Side-chain replacements in a nanobody designed against HisH

The target was bacterial HisH, a subunit of imidazole glycerol phosphate synthase: MITILDYGMGNIRSVEKALESLGAACQVRSDLAGCDRLIIPGVGAFGAAMERVGPLAGEIRAFAATGAPVLGICLGQQLLFDSSEELGEHQGLGLIPGRVRYFPPDMGLKVPHMGWSPITICRQDGIGRNVKDGEQAYFVHSLYTDCADKNDVAAVANYGIPFAAMVQRENIYGAQFHPEKSGDVGMRILRSFLEC

The starting binder was a nanobody of 123 residues: EVQLVESGGGLVQPGGSLRLSCAASGFPFDYFFMSWVRQAPGKGLEWVAVISPDERTKDYVDSVKGRFTISRDNAKKSLYLQMNSLRAEDTAVYYCARALGFKPKENVPTSVRGQGTLVTVSS

In silico complex, binder last:
């Protein structure tokens, strides 16, 4: 059973509809009961999300430690990391070594990064395996995940600087973009996750 | 523009050594697995070696283990292949390539590689 975690800050309906369109049985829950695969969605501020997720953080870490697949989407990717500088300093789930950082202030580009941007695939052994270089995904974010281990970057995008568009460490996956809003590219990524 | 430029090939006797270099530009080099692939006369592409973005994990095709060493310098955006104890069957055009992971099928064929440098091992 696929669980979409509802902690009060997610784009749950779009993710649920995307999974259903792929023929997947999914449930929306505020706990991990009956979970075989976990999706952590999210929009909004990192600190507020961690306040809501914090009571479940030990269960999420224990679930991840079993080797069961975990996918973080947008804010959910960011929560996978050790910490974030968004509006202060906040600890995350610590499943992927690294930090969440603001884009540099003097890029000459609008922040948030909003719209369709091409991604380049760095890893073919995970959820990006059916995506070609240059295919586009839908982004909306003011911060990016800075992986301590560059091996954890599964896809790269550019918005003034290169950044991790997707991450992968063992059974832990993330997408900074919104696969549920990224058309066929996004659906292929979600299908690949279902098959992990 | 993505570019990979190989150098260091040449003619060498069996048992000799060569060091191949590859200069990369036009992409964030330190985010990618990098590999060497080769093509012997009249044959298809063969994966030779791969190295992780953080430089710490390497793998090789069995026929070159113990003789070849892949390395990289992320600051210089350069990839290297030290080839020792060369054999006639190592004769090929060697290509620097962007890779998609450690598994041989994930590295060959790749869509991004240079023009190659010829290594000839002959008496």
């Amino acid at each position: 059973m696929i669980t979409i975690l509802d902690y009060g800050m997610g784009n749950i309906r779009s993710v649920e509809k995307a999974l259903e369109s792929l023929g997947a049985a999914c449930q929306v829950r505020s706990d991990l009961a009956g979970c075989d695969r976990l999706i952590i969605p999210g929009v909004g501020a990192f600190g507020a999300a961690m306040e809501r997720v914090g009571p479940l953080a030990g269960e999420i870490r224990a679930f991840a430690a079993t080797g069961a697949p975990v996918l973080g989407i947008c804010l959910g990717q960011q929560l996978l990391f050790d910490s974030s500088e968004e509006l202060g300093e906040h600890q995350g789930l610590g499943l992927i070594p690294g930090r969440v950082r603001y884009f540099p202030p003097d890029m000459g580009l609008k922040v948030p990064h909003m719209g369709w941007s091409p991604i380049t695939i760095c890893r073919q052994d995970g959820i990006g395996r059916n995506v070609k270089d240059g295919e586009q995904a839908y982004f909306v974010h003011s911060l990016y995940t800075d992986c301590a281990d560059k091996n954890d970057v599964a896809a790269v995008a550019n918005y003034g600087i290169p950044f991790a568009a997707m991450v992968q460490r063992e059974n832990i996956y993330g997408a900074q973009f919104h696969p549920e809003k990224s058309g066929d590219v996004g659906m292929r990524i979600l299908r690949s996750f279902l098959e992990c | 523009e993505v570019q990979l430029v190989e150098s260091g090939g040449g003619l060498v006797q069996p048992g000799g050594s060569l060091r191949l270099s590859c200069a990369a530009s036009g992409f964030p080099f330190d985010y990618f697995f990098m590999s060497w692939v080769r093509q012997a006369p009249g044959k298809g592409l063969e994966w030779v070696a791969v190295i992780s973005p953080d430089e710490r994990t390497k793998d090789y095709v069995d026929s070159v283990k113990g003789r070849f060493t892949i390395s990289r310098d992320n600051a210089k955006k350069s990839l290297y292949l030290q080839m020792n104890s060369l054999r006639a069957e190592d004769t090929a055009v060697y290509y620097c390539a962007r890779a998609l992971g450690f598994k041989p099928k994930e590295n060959v064929p790749t869509s991004v590689r240079g023009q190659g440098t010829l290594v000839t091992v002959s008496s």

The site spanned target residues T120 to Q124, D133, and parts of the stretch from D149 to A164. In the binder's CDR1 loop, P28, Y31 and F32 covered a largely nonpolar target patch around V156, while D30 paired with target K150 and F33 lay against target R123. In CDR2, P53 and D54 met target N151. In CDR3, R98 formed a salt bridge with target D133, and L100 rested on target I121 and Q124. Numbering is sequential along each chain and follows no antibody scheme.

All structures and outcomes were computed from predicted complexes, and none was measured. Each variant was made from, and compared with, the best design up to that point, called the parent sequence.

Here L100F lowered predicted binding. The leucine had touched target I121 and Q124 while its backbone hydrogen-bonded to that of Q124. With phenylalanine, the binder could not be placed reliably. A broad, rigid ring may fit this spot less well than an aliphatic chain.

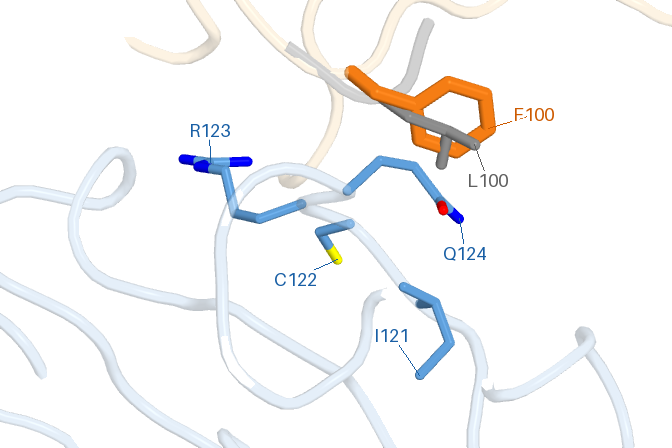
L100F is shown beside target I121, C122, R123 and Q124, with the old side chain gray, the new one orange and target residues blue. Dashes in these pictures mark polar contacts in a single prediction; a bond that most other predictions lack is treated as absent in the text.

The P28L + Y31V + E106T variant was predicted to bind the target worse. Binder P28 and Y31 had shared target V156 and P162, and Y31 also reached K150 and V153, whereas binder E106 had no lasting contact. No dependable complex emerged. Valine may have been too short to cover the patch, though its effect was not isolated.

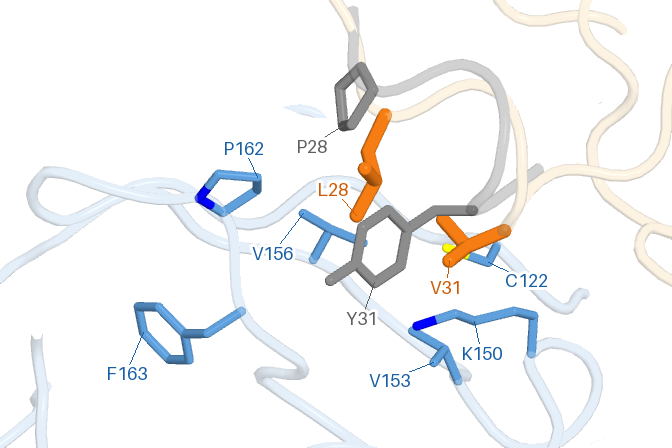
Y31V and P28L are shown with target K150, V153, V156 and P162.

Calculations indicated that F32Y + P53D + L100H disfavored complex formation. The binder's position became uncertain, leaving only the old contacts as a guide. Binder F32 had lain against target T120, C122 and V156, P53 against K150 and N151, and L100 against I121 and Q124. Each replacement added polarity, which can be costly to bury without a partner.

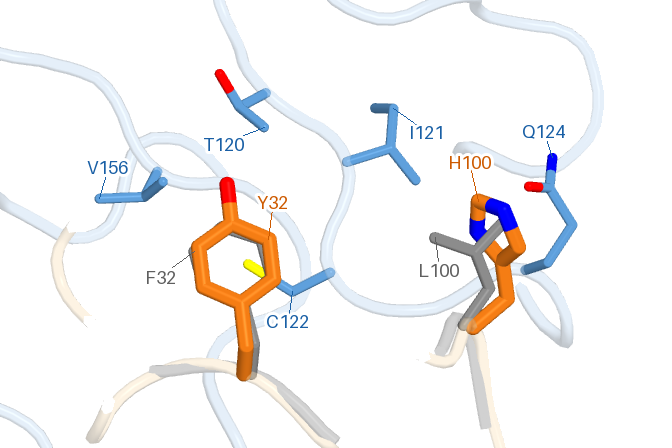
F32Y and L100H are laid onto the earlier design's pose beside target T120, I121, C122, Q124 and V156.

Introducing F33Y + L100W + F102L into the binder lowered its predicted affinity. Binder F33 had leaned on target R123, while binder F102 had no regular partner. The new contacts could not be trusted, but the result fitted the idea that a large ring was awkward at binder position 100.

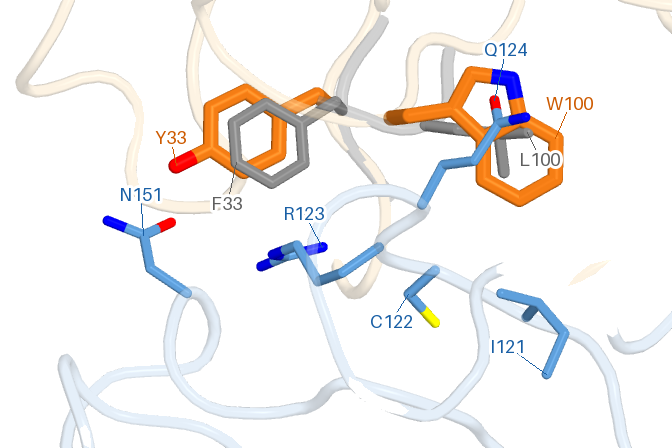
L100W and F33Y are shown with target I121, R123, Q124 and N151.

Variant F33Q + L100F, modelled against the target, showed a loss in affinity. It removed the ring beside target R123 and gave no well-defined complex. Since L100F had already been unfavorable alone, this said little about glutamine at binder position 33.

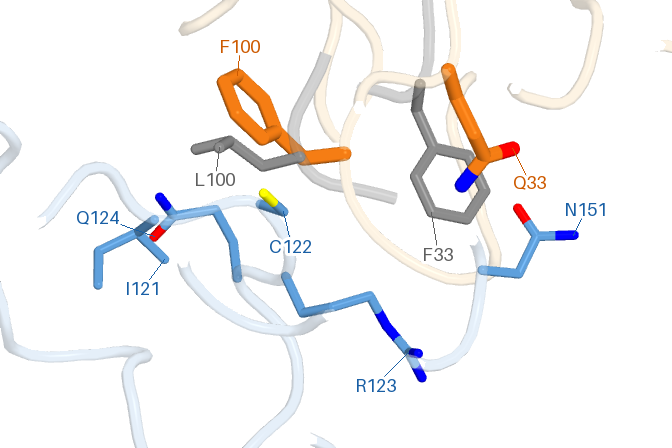
L100F and F33Q appear beside target I121, R123, Q124 and N151.

What S52N + D54Y did was reduce expected binding. Binder S52 had only grazed target N151, but binder D54 had hydrogen-bonded to it, despite sitting near the like charge of target D149. No clear binding arrangement was found. The larger side chains may have crowded N151, outweighing any relief from removing the charge.

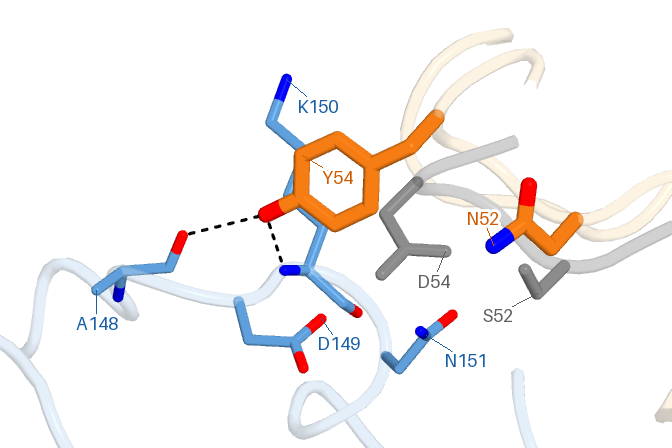
D54Y and S52N are shown with target D149, K150 and N151.

Here R56S + L100K raised predicted binding. Binder R56 had made no consistent contact, whereas serine hydrogen-bonded to target N151. Lysine kept the leucine's contacts with target I121 and Q124, including the backbone bond, and added a salt bridge to target D133. Its slender carbon chain and charged tip plausibly suited a nonpolar surface with an acid nearby. Either replacement could have supplied the gain, and both entered the parent sequence.

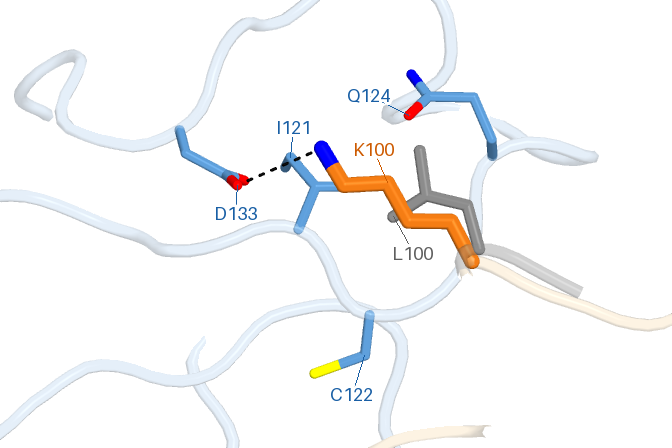
L100K is shown with target I121, C122, Q124 and D133.

The D30S + K100S variant was predicted to bind far worse. It removed the side chains that formed salt bridges from binder D30 to target K150 and from binder K100 to target D133, and no credible complex resulted. Serine probably also lacked the length to cover target I121.

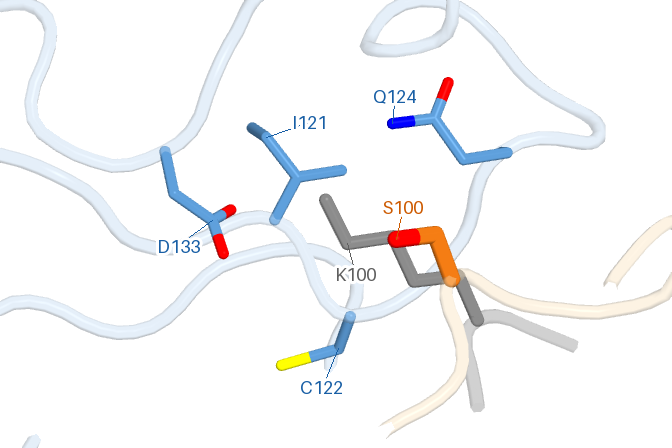
K100S is shown with target I121, C122, Q124 and D133.

Calculations indicated that Y31V + F32Y + F102Y strongly disfavored complex formation. Binder Y31 and F32 had covered the patch around target V156, with Y31 also hydrogen-bonding to the backbone of target P162, while binder F102 had no stable contact. The new geometry was unresolved, but shrinking one CDR1 side chain and adding a hydroxyl to its neighbor may have spoiled their fit.

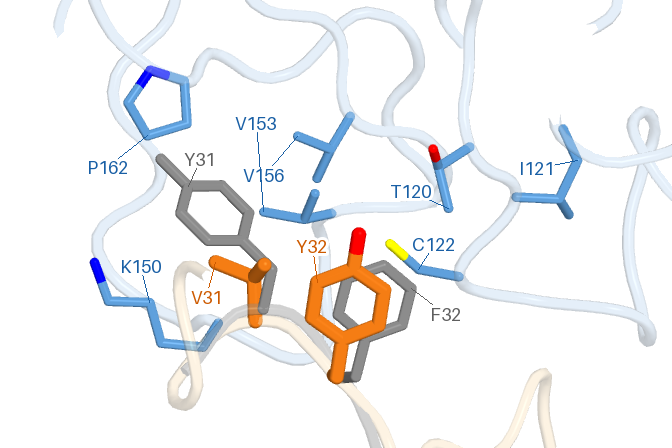
Y31V and F32Y appear with target T120, C122, K150, V153, V156 and P162.

Introducing P53A into the binder greatly raised its predicted affinity. Proline had rested on target K150 and N151. Alanine stayed against K150 and made a backbone hydrogen bond to N151. Farther away, binder K100 gained contact with target C122 and R123. There were losses too: binder Y31 no longer pressed on target P162, and target N151 lost its hydrogen bonds to binder S56 and the D54 backbone. Replacing proline frees a backbone NH and relaxes the chain, which may have let the binder settle better overall. P53A was carried forward.

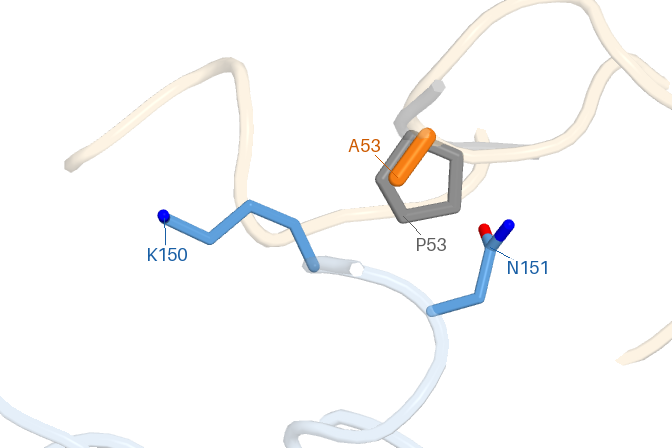
P53A is shown with target K150 and N151.

Variant F33Y, modelled against the target, showed essentially no change in affinity. The ring stayed on target R123 and gained a hydrogen bond to it, as did the backbone of binder Y31. Such bonds may merely have replaced bonds to water. The parent sequence kept F33.

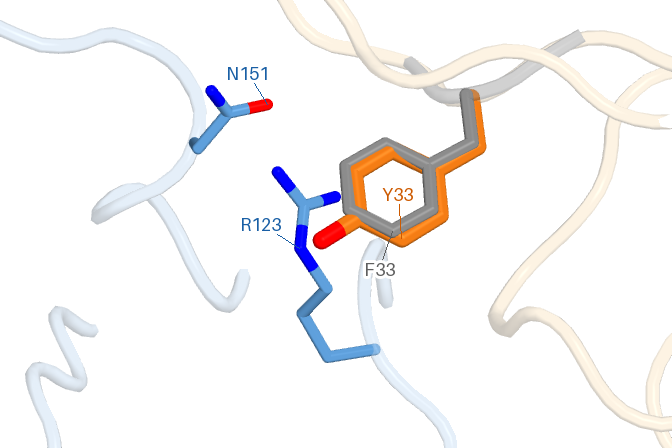
F33Y is shown with target R123 and N151.

What Y31K + F32Q + K100Q did was sharply reduce expected binding. The binder rings over target V156 became flexible polar chains, and binder position 100 lost the charge that had paired with target D133. The binder found no reliable placement, plausibly because nonpolar packing and charge pairing were weakened together.

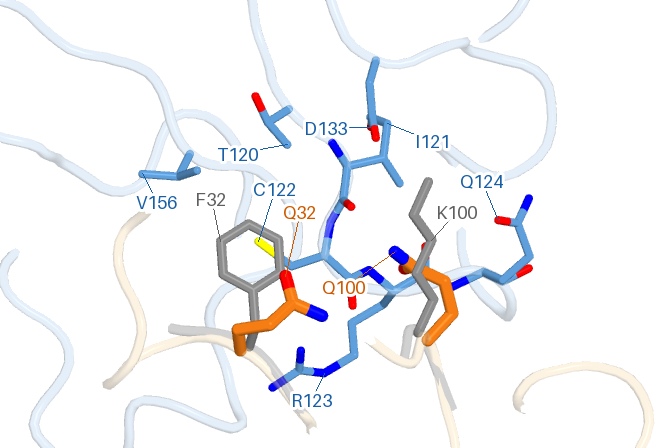
K100Q and F32Q are laid onto the earlier design's pose near target T120, C122, Q124, D133 and V156.

Here Y31E + F33D lowered predicted binding by a wide margin. The old rings had touched target K150 and R123 respectively, so acids might have seemed natural partners, yet no convincing complex formed. Lysine and arginine also offer surfaces for rings to lie on, and glutamate was probably a poor match for target V153 and V156.

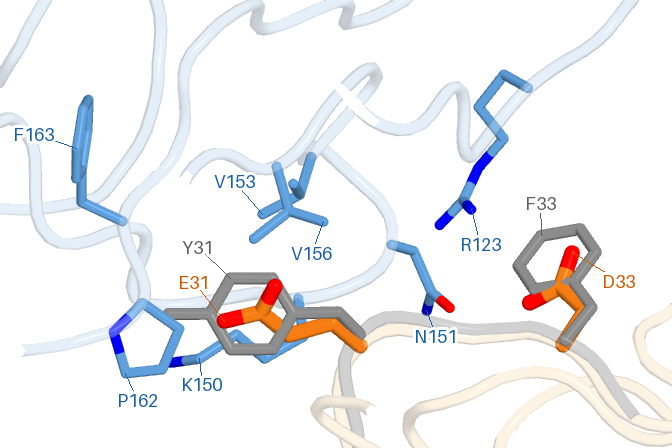
Y31E and F33D are laid onto the earlier design's pose near target R123, K150, V153 and V156.

The Y31F + D54S + K58T variant was predicted to bind better. Binder F31 gave up the tyrosine's hydrogen bond to the target P162 backbone, but lay against P162 and F163 as well as K150, V153 and V156. Binder S54 exchanged a likely repulsion from target D149 for a hydrogen bond and restored the backbone bond to target N151, which also gained bonds from binder S52 and S56. Binder position 58 had no persistent contact before or after. Wider packing and a better polar fit were both plausible causes, and all three replacements joined the parent sequence.

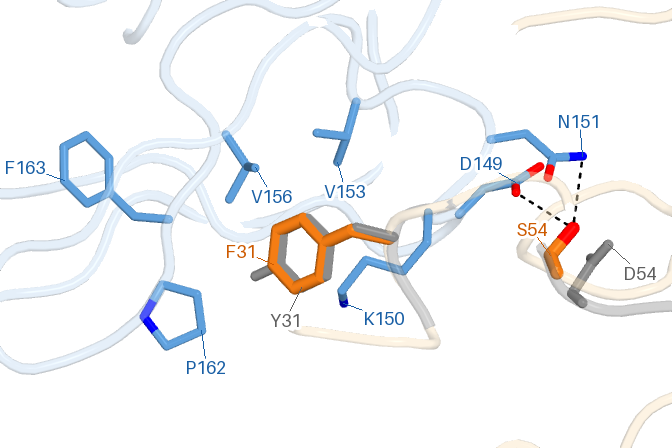
Y31F and D54S are shown with target D149, N151, V156, P162 and F163.

Calculations indicated that F32M + F33S + S52L strongly disfavored complex formation. Methionine kept target C122 but lost T120 and V156. Serine left target R123 and only brushed N151, and leucine touched N151 without the former hydrogen bond. Binder P28, F31 and S54 also lost their links to target P162, F163 and D149, respectively. New contacts, including binder F102 against target R123, apparently did not compensate.

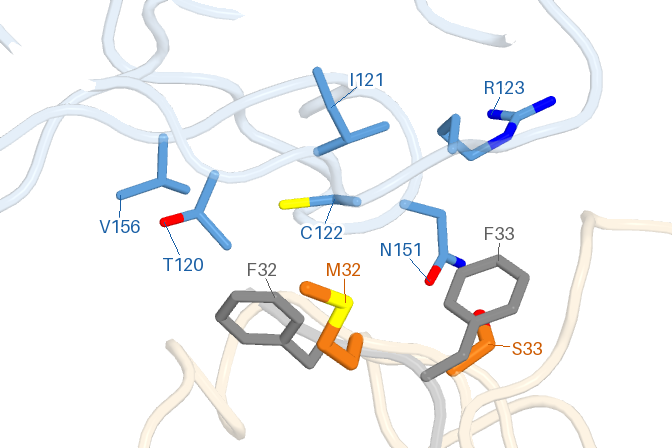
F32M and F33S appear with target T120, C122, R123, N151 and V156.

Introducing F32M + A53G into the binder greatly lowered its predicted affinity. It removed the ring against target T120, C122 and V156 and the methyl group beside target K150. The resulting complex was too uncertain to read. Lost packing and a floppier CDR2 were both possible explanations.

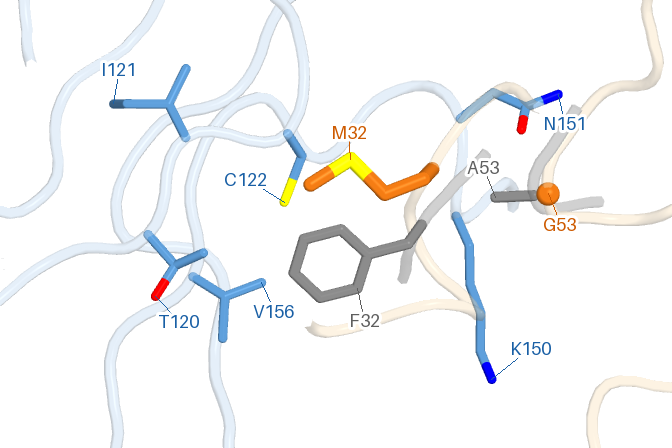
F32M and A53G appear with target T120, C122, K150, N151 and V156.

Variant F31Y + A53P + K100L, modelled against the target, showed a loss in affinity. Each replacement restored a starting residue. Tyrosine regained its bond to the target P162 backbone but lost F163, and proline lost the backbone bond to target N151. Leucine held only target Q124, giving up I121, C122, R123 and the D133 salt bridge. A renewed salt bridge from binder D30 to target K150 did not appear to offset these losses.

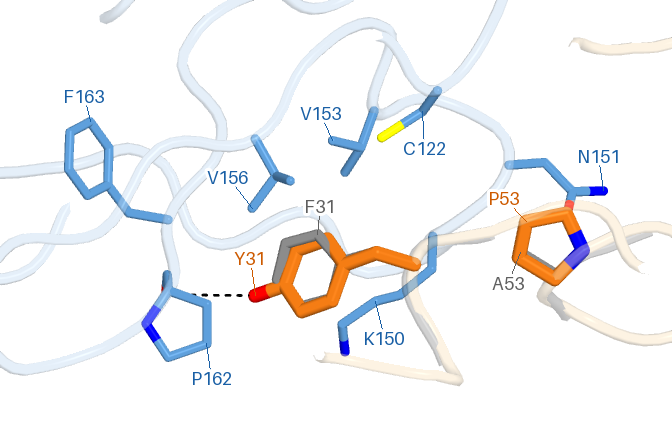
F31Y and A53P are shown with target K150, N151, V156, P162 and F163.

The best design overall carried Y31F + P53A + D54S + R56S + K58T + L100K. Its interface was modelled with confidence, and it was predicted to bind far better than the starting binder.

Its sequence was: EVQLVESGGGLVQPGGSLRLSCAASGFPFDFFFMSWVRQAPGKGLEWVAVISASESTTDYVDSVKGRFTISRDNAKKSLYLQMNSLRAEDTAVYYCARAKGFKPKENVPTSVRGQGTLVTVSS

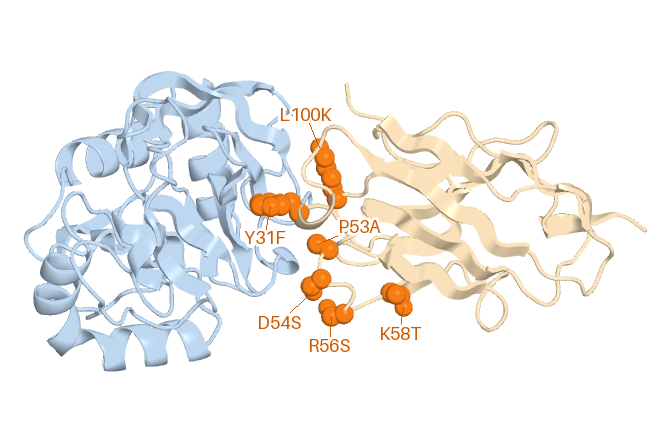
The whole final complex is shown with the target pale blue, the binder pale orange and the side chains that differ from the start as orange spheres.

Against this target, the predictions favored aromatic rings in binder CDR1: phenylalanines at 31 and 32, alongside P28, over the patch around target V156, and phenylalanine or tyrosine at 33 against target R123. In binder CDR2 they favored alanine at 53, the only gain traced to a single replacement, and serines at 52, 54 and 56 hydrogen-bonding to target N151. At binder position 100 they favored lysine, which lay along target I121 to Q124 and reached D133. They disfavored proline at binder position 53 and phenylalanine at 100. On the weaker evidence of combined replacements, they also argued against small or charged substitutes for the CDR1 rings, larger side chains at 52, an acid or a ring at 54, and other rings or neutral polar side chains at 100.